A tyrosine on one strand of the target lies against two loops of the starting nanobody, CDR2 and CDR3. The target is the transglutaminase N-terminal domain-containing protein of an unclassified Bradyrhizobium. All structures and effects here come from computer prediction and may differ from real binding.

Target: MIYDIRHVTTYEYENPVSFARCTLRLEPRSGGGQELISHHVEIRPRPAERNVRRDFFGALTESVVIEAAHRNLQIDSRSRVS

Starting nanobody: QVQLVESGGGLVQAGDSLRLACAASGITFSSYVIGWFRQAPGKEREYIARIHPGIEIEYYADSVKGRYTISRDNAKNTAYLQMNSLKPEDTANYYCAAGRDPKSPLSEKGYSYWGQGTQVTVSS

Structure prediction before any mutation:
């Protein structure tokens, strides 16, 4: 049995902002009868920098930097699990 | 009753690092936006950094970007401000603040609760 999970977070600000750093820990865990098939995060505005790493426990951390001025920030996380 | 208590301030030399902590009680910390502000003598209180609940979105003022890092530890109900490459211009009283709405302004208006501040003095 395969599940598609989508989580969208949107922020709208009263005034434009021009520098954001997002530290994302959105990857579902694999284990306990659940296997992660795929995971993707789309960020708007488009990040100027995007780096991924696994921590000591194997958890995925994504660091993104947004330099474009924006009043709207969207983080669209999509995962497929079985 | 909500309390925010800053700590970690002090006197340091230019180029040093310092880590401030903001211990929170009386709120569901993990659901709050946490911000850091500073006020130098004779100046208005200035937004520095903000971290959102849930997804850790961090915003920084241009004056501190690349030098300061905001973080949170929800298990300890504590937020932190790591300040690197400190300059005399960073001398100020530093305040943490908590707000319920991550869509609120980055300015002081977006925050309902305030700490009493901790002094940071950077000598040349």
């Amino acid at each position: 049995m395969i599940y598609d999970i989508r989580h969208v977070t949107t922020y709208e600000y009263e005034n434009p902002v021009s520098f954001a750093r997002c530290t994302l820990r959105l990857e579902p865990r694999s284990g306990g009868g659940q296997e992660l098939i795929s995971h993707h995060v789309e960020i708007r505005p488009r990040p100027a920098e995007r780096n991924v790493r696994r921590d000591f426990f194997g958890a995925l951390t994504e660091s993104v930097v947004i330099e474009a001025a924006h009043r709207n920030l969207q983080i669209d996380s999509r995962s497929r699990v079985s | 009753q909500v309390q925010l208590v800053e700590s970690g301030g002090g006197l340091v030399q230019a180029g040093d690092s310092l880590r401030l902590a903001c211990a929170a009680s009386g709120i569901t910390f993990s659901s709050y936006v946490i911000g850091w502000f500073r006020q130098a003598p004779g100046k208005e209180r200035e937004y520095i950094a903000r971290i959102h609940p849930g997804i850790e979105i961090e915003y920084y003022a241009d004056s501190v970007k690349g030098r300061y890092t905001i973080s949170r530890d929800n298990a300890k109900n504590t937020a932190y401000l790591q300040m690197n490459s400190l300059k005399p211009e960073d001398t100020a009283n530093y305040y943490c603040a908590a707000g319920r709405d991550p869509k609120s302004p980055l300015s002081e208006k977006g925050y309902s609760y305030w700490g009493q501040g901790t002094q940071v003095t950077v000598s040349s």

Numbering runs sequentially along each chain, without an antibody scheme. Every replacement is in the nanobody, and each step is compared with the working design, the best so far.

## Step 1

In CDR2, Ile55 rests on target Thr9, Leu26 and Ile75, while Tyr59 hydrogen-bonds to target Tyr13 and His70 and touches Val17, Phe19 and Ala20. What do Ile55Phe and Tyr59Asp do?

Prediction: They destabilize the complex and are dropped. No reliable pose emerges, but added bulk or a charge among nonpolar groups could be responsible.

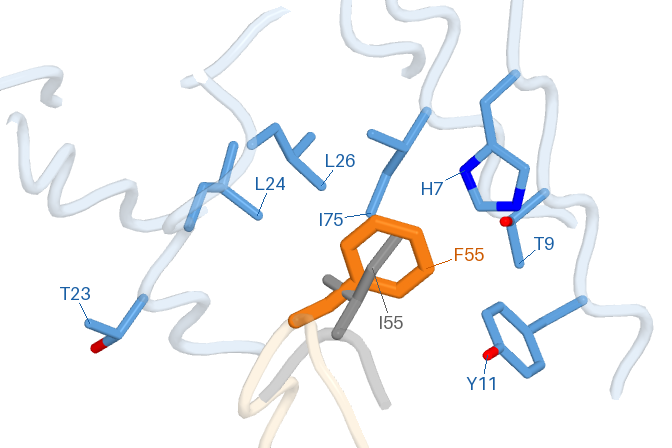
Ile55Phe near target Thr9, Leu26 and Ile75, with the old side chain gray, the new one orange and target residues blue. Here and below, any dashes link polar atoms that lie close in one sampled model; the text follows the consensus of the predictions, so the two can differ.

## Step 2

Glu58 in CDR2 makes a backbone hydrogen bond and a salt bridge with target Arg21, and Lys103 in CDR3 touches target Tyr11. What if Glu58Asp and Lys103Met accompany Ile55Phe?

Prediction: The complex is destabilized, its pose uncertain, and the starting design stays. Aspartate keeps the charge but may reach Arg21 less well.

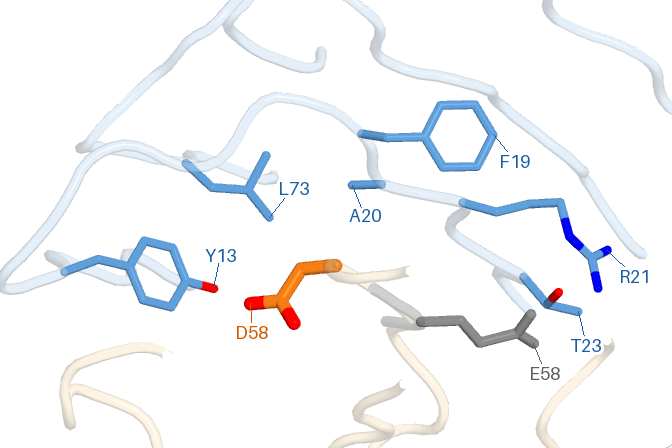
Glu58Asp near target Arg21, with the variant laid onto the earlier pose.

## Step 3

In CDR3, Lys103 lies on target Tyr11 and Leu106 on target Val17. How do Lys103Tyr and Leu106Lys fare?

Prediction: This pair destabilizes the complex and is discarded. The pose is unresolved, though a charged lysine would seem a poor partner for valine.

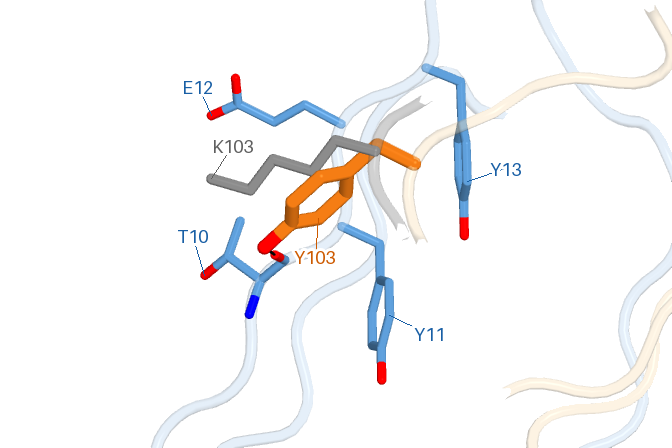
Lys103Tyr near target Tyr11 and Glu12.

## Step 4

Glu58 pairs with target Arg21, Tyr59 bonds to target Tyr13 and His70, and CDR3's Pro102 touches target Tyr11. What follows from Glu58Asp, Tyr59Phe and Pro102Ala?

Prediction: The complex is destabilized, so none is kept. With no dependable pose, the shorter acid, missing hydroxyl and looser loop all remain possible causes.

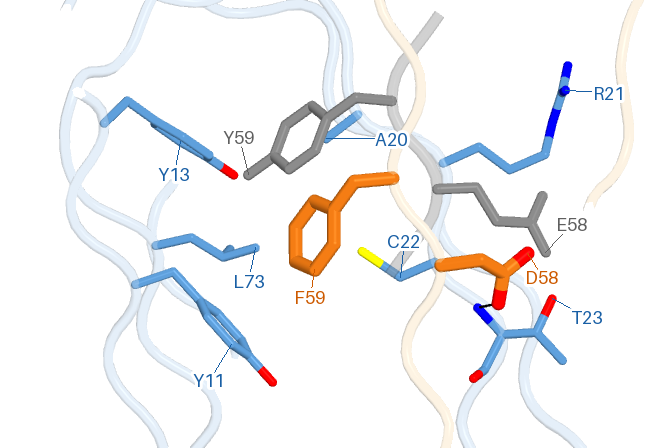
Tyr59Phe and Glu58Asp near target Tyr13 and Arg21.

## Step 5

Glu58 holds target Arg21, while Ser104 in CDR3 grazes target Tyr13. What about Glu58Val with Ser104Thr?

Prediction: They destabilize the complex and are set aside. The binder's placement is uncertain, but valine cannot form the salt bridge, a plausible cost.

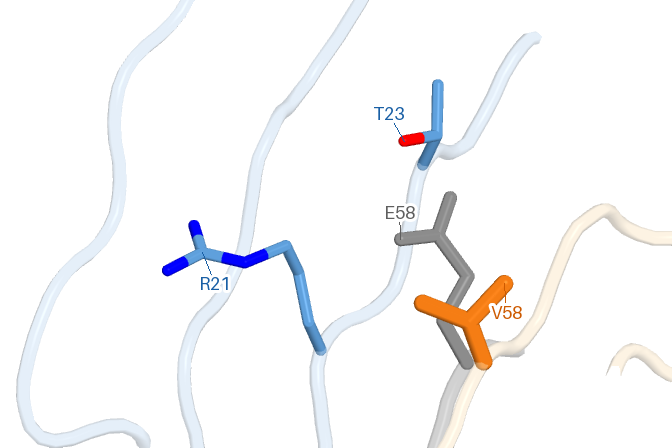
Glu58Val beside target Arg21 and Thr23.

## Step 6

Ile34 in CDR1 makes no steady contact, Tyr59 spreads over target Tyr13, Val17, Phe19 and Ala20, and CDR3's Pro105 touches target Glu14. What do Ile34Met, Tyr59Asn and Pro105Val bring?

Prediction: Together they stabilize the complex and enter the working design. Asn59 hydrogen-bonds to the backbone of target Phe19, while Met34 and Val105 make no lasting contact. Lys103 gains a backbone bond to target Glu14 and touches Glu12, and Ile55 leaves target Leu26. The new backbone bonds may outweigh the lost packing.

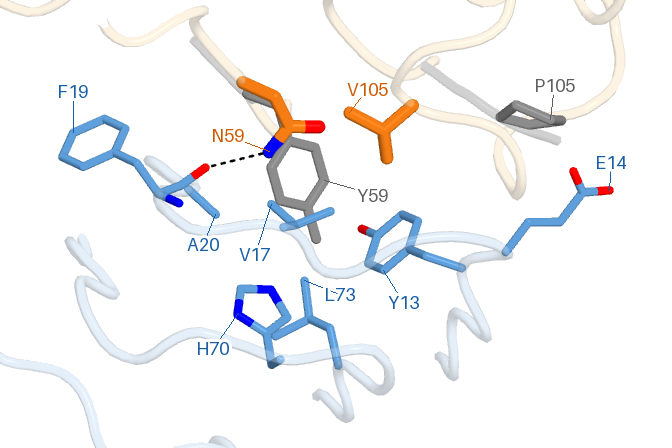
Tyr59Asn and Pro105Val near target Tyr13, Glu14 and Phe19.

## Step 7

His52 in CDR2 touches target Tyr11 and Tyr13, and Asn59 bonds to target Phe19. How does the complex respond to His52Ile and Asn59Ile?

Prediction: It is greatly destabilized, and both are rejected. No trustworthy pose results, though isoleucine's side chain cannot supply asparagine's hydrogen bond.

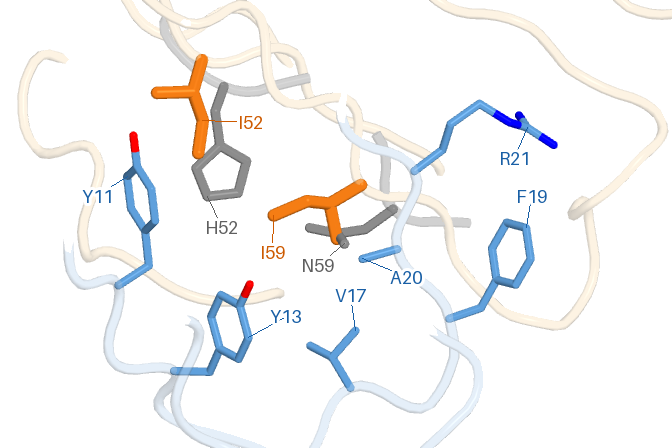
Asn59Ile and His52Ile near target Phe19, Tyr11 and Tyr13.

## Step 8

Neither Val33 in CDR1 nor Val105 in CDR3 steadily touches the target. What happens with Val33Asn and Val105Pro?

Prediction: The complex is stabilized, and both carry forward. Asn33 stays clear, while Pro105 rests on target Tyr13. Target Glu14 gains a hydrogen bond from Ser104 and a salt bridge from Lys109, perhaps because proline shapes the loop. Ile55 trades target Thr9 for Leu24, and Lys103 leaves target Glu12.

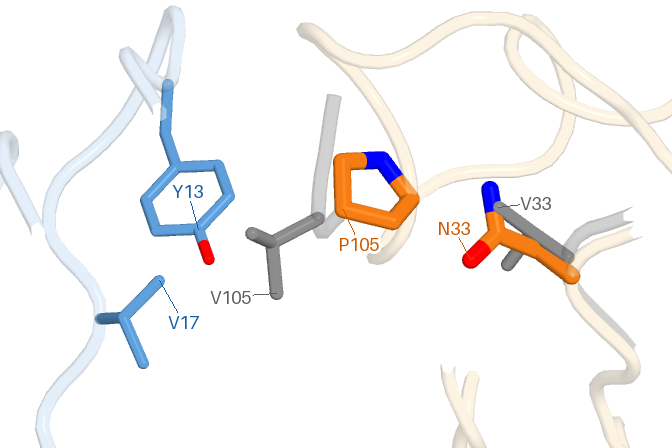
Val105Pro and Val33Asn, with target Tyr13 and Val17.

## Step 9

Ile55 touches target Tyr11, Leu24 and Ile75, Ile57 nestles against target Tyr11, Cys22 and Leu73, and Glu58 pairs with target Arg21. What do Ile55Val, Ile57Tyr and Glu58Ser do to CDR2?

Prediction: They sharply destabilize the complex and are abandoned. The pose is unreliable, but tyrosine may crowd its hydrophobic patch, and serine forfeits the charge.

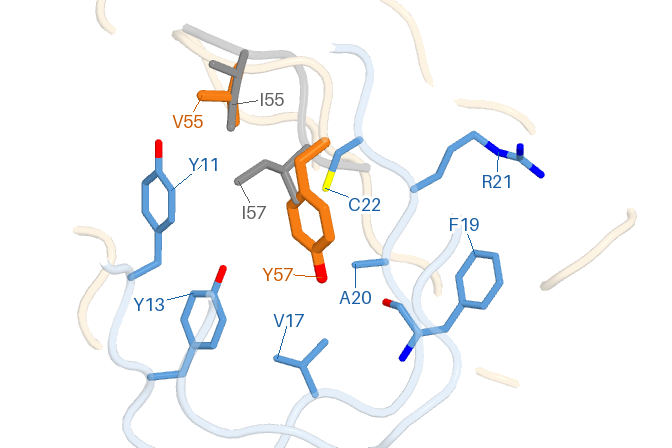
Ile57Tyr and Ile55Val near target Tyr11 and Cys22, with the variant laid onto the earlier pose.

## Step 10

Ile57 sits against target Tyr11, Cys22 and Leu73, while Pro102 only brushes target Glu12 and Tyr13. What comes of Ile57Met and Pro102His?

Prediction: Stability is essentially unchanged, and the working design stands. Met57 keeps those contacts and adds target Ala20, His102 stays peripheral, and Ile55 loses target Ile75. A flexible hydrophobic chain apparently fits at 57.

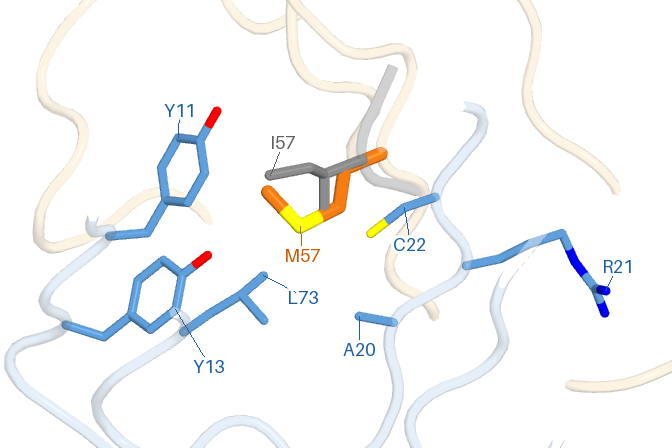
Ile57Met among target Tyr11, Ala20, Cys22 and Leu73.

## Step 11

Glu58 engages target Arg21, and Pro105 lies on target Tyr13. What is the effect of Glu58Ile and Pro105Val?

Prediction: They destabilize the complex and are not retained. Val105 still touches Tyr13, now joined by Lys103. Ile58 keeps the backbone bond but loses both packing and salt bridge with Arg21, the likelier cost.

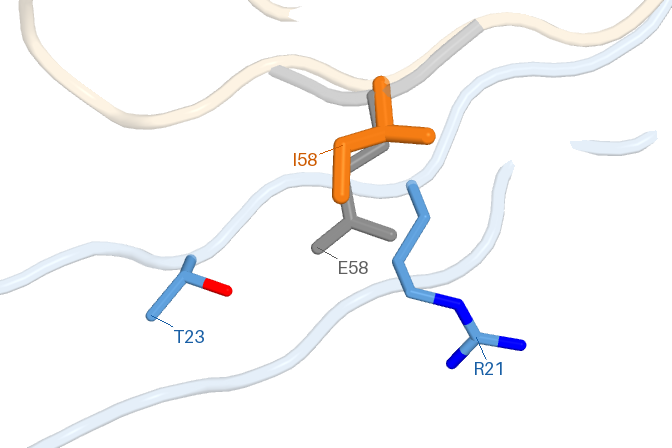
Glu58Ile beside target Arg21 and Thr23.

## Step 12

Pro105 and Leu106 cover target Tyr13 and Val17, respectively. How do Pro105Lys and Leu106Phe compare?

Prediction: The complex is strongly destabilized, so neither stays. No clear pose is found, and larger side chains may disturb the fit of CDR3.

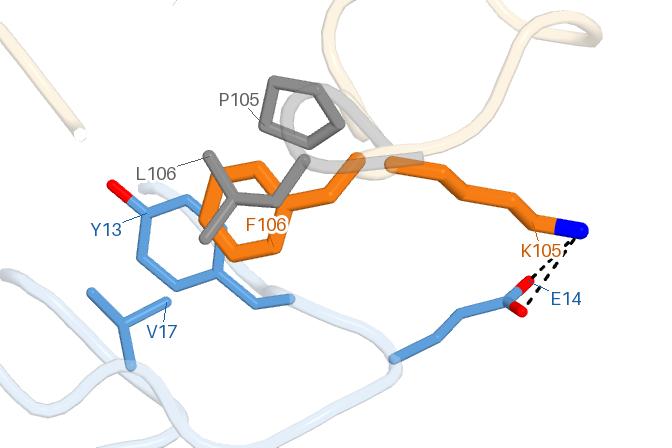
Leu106Phe and Pro105Lys near target Tyr13, Glu14 and Val17.

## Step 13

Pro53 in CDR2 has no steady contact, and Leu106 touches target Val17. What do Pro53Ser and Leu106Ile change?

Prediction: They stabilize the complex and join the working design. Ser53 remains off the target, Ile106 shifts to target Asn15, and Ile55 leaves target Leu24. These contacts do not clearly explain the gain.

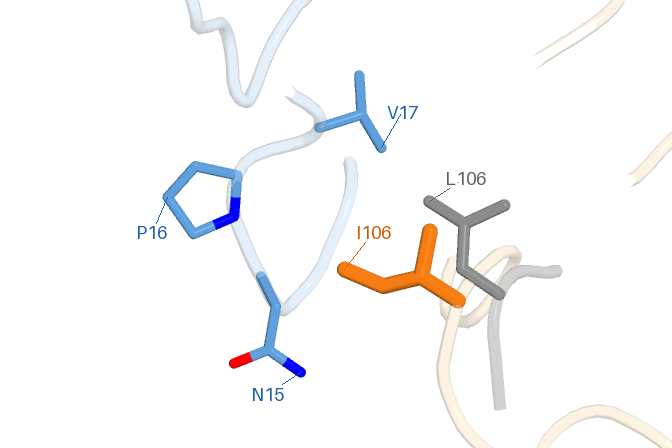
Leu106Ile beside target Asn15, Pro16 and Val17.

## Step 14

His52 leans on target Tyr11, while nearby Gly54 has no lasting contact. Where do His52Gly and Gly54Ala lead?

Prediction: The complex is stabilized, and both are adopted. Neither new residue steadily touches the target, but Ile106 now reaches target Val17 too. The benefit may be indirect, through the shape of CDR2.

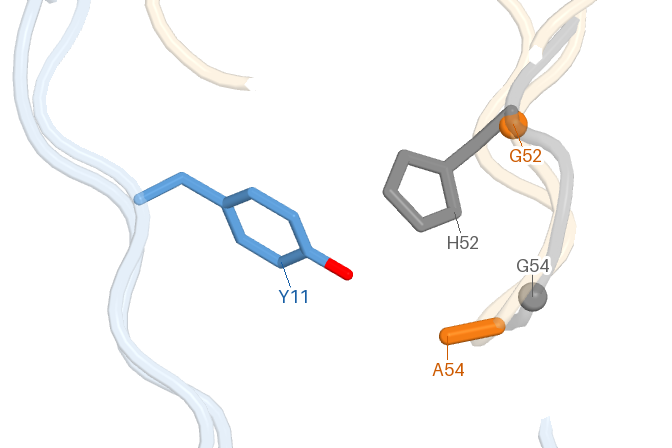
His52Gly and Gly54Ala, with target Tyr11.

## Step 15

Glu58 pairs with target Arg21, and Ile106 spans target Asn15 and Val17. What results from Glu58Gln and Ile106Val?

Prediction: Both are dropped, as they destabilize the complex. Gln58 preserves the packing and backbone bond without the salt bridge, and Val106 reaches only Val17. Lost charge and shorter reach may each contribute.

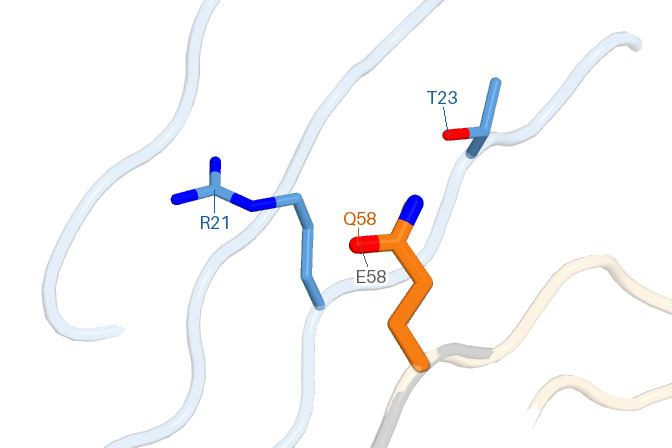
Glu58Gln beside target Arg21 and Thr23.

## Step 16

Ile55 contacts target Thr9 and Ile75, and Ser104 hydrogen-bonds to target Glu14. What about Ile55Leu and Ser104Ala?

Prediction: They destabilize the complex severely and are discarded. Leu55 loses Ile75, Ala104 scarcely meets Glu14, and Glu56 loses its backbone bond to target Thr23. Both loops seem to loosen, through altered branching and a missing hydroxyl.

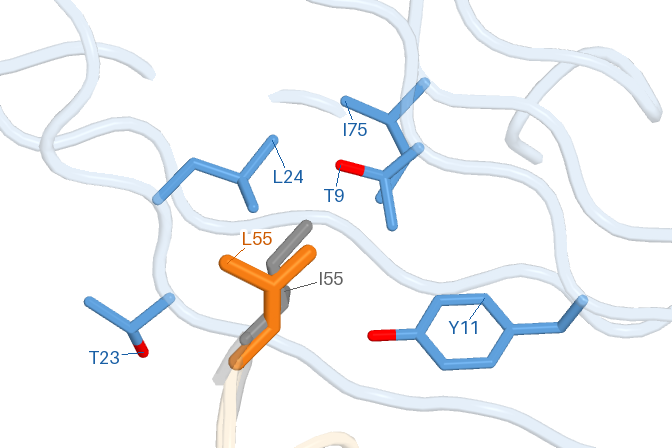
Ile55Leu near target Thr9, Thr23 and Ile75.

## Step 17

Lys103 lies against target Glu14 and bonds to its backbone, while Ile106 covers target Asn15 and Val17. How do Lys103Leu and Ile106Leu perform?

Prediction: The complex is greatly destabilized, and the working design holds. Leu103 merely grazes target Glu12, and Leu106 hardly reaches Val17, suggesting that CDR3 slips from the target loop.

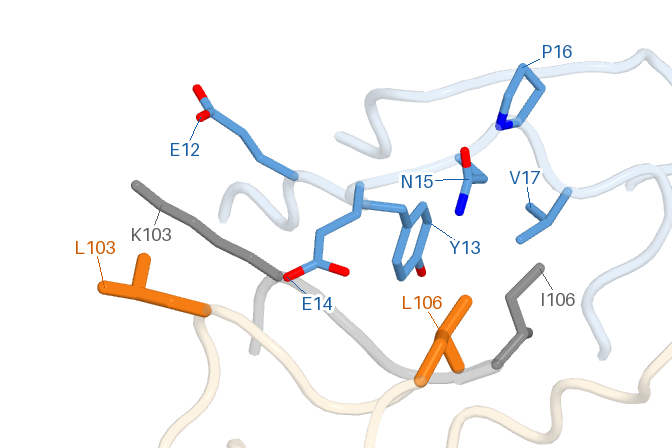
Lys103Leu and Ile106Leu along target Glu12 to Val17.

## Step 18

Asn59 bonds to target Phe19, Pro105 touches target Tyr13, and Ile106 meets target Asn15 and Val17. What happens with Asn59Tyr, Pro105Asp and Ile106Asp?

Prediction: They heavily destabilize the complex and are rejected. The pose is in doubt, but two acids near target Glu14 could repel it.

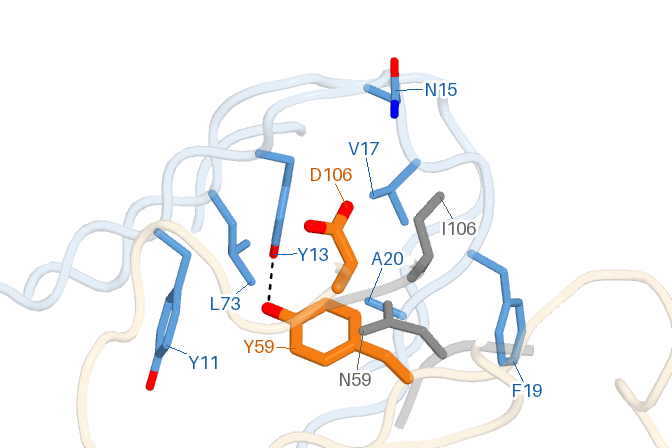
Asn59Tyr and Ile106Asp near target Asn15, Val17 and Phe19.

## Step 19

Asn59 bonds to the backbone of target Phe19, and Pro102 skims target Tyr13. What do Asn59Val and Pro102Tyr yield?

Prediction: The complex is markedly destabilized, so neither is kept. Val59 touches target Val17, Tyr102 meets target Tyr11, and Ile106 loses Val17. The new packing apparently cannot make up for the lost hydrogen bond and contact.

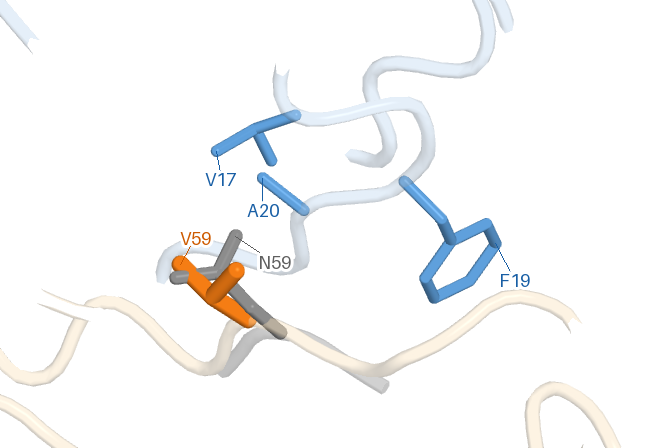
Asn59Val beside target Val17, Phe19 and Ala20.

## What does this target want from a binder?

The best design, from step 14, is predicted to form a far more stable complex than the start, with a confidently modelled interface. It carries Val33Asn, Ile34Met, His52Gly, Pro53Ser, Gly54Ala, Tyr59Asn and Leu106Ile.

Final nanobody: QVQLVESGGGLVQAGDSLRLACAASGITFSSYNMGWFRQAPGKEREYIARIGSAIEIENYADSVKGRYTISRDNAKNTAYLQMNSLKPEDTANYYCAAGRDPKSPISEKGYSYWGQGTQVTVSS

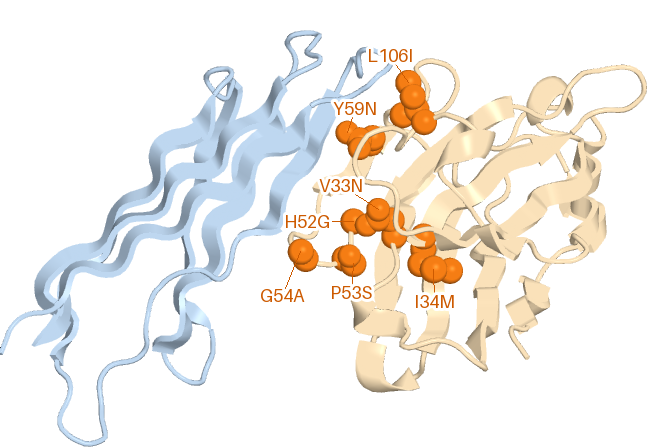
The final complex, with the target pale blue, the binder pale orange and side chains differing from the start as orange spheres.

No replacement was tested alone, so individual preferences are inferences. The predictions favor a CDR2 that pairs backbone to backbone with target Arg21 and Thr23, with Glu58 and Glu56 forming salt bridges to target Arg21 and Arg25. They favor Ile55 against target Thr9 and Ile75, isoleucine or methionine at 57 against target Tyr11, Cys22 and Leu73, and a small polar Asn59 for the backbone of target Phe19. Framework Tyr60 and Lys65 also cover Phe19, and Asp62 bonds to target Ser18.

In CDR3, they favor Lys103, Ser104 and Lys109 around target Glu14, Pro105 on target Tyr13, and Ile106 across target Asn15 and Val17. They weigh against shortening or neutralizing Glu58, reshaping Ile55, making Asn59 nonpolar, and placing aromatic or charged side chains at 106.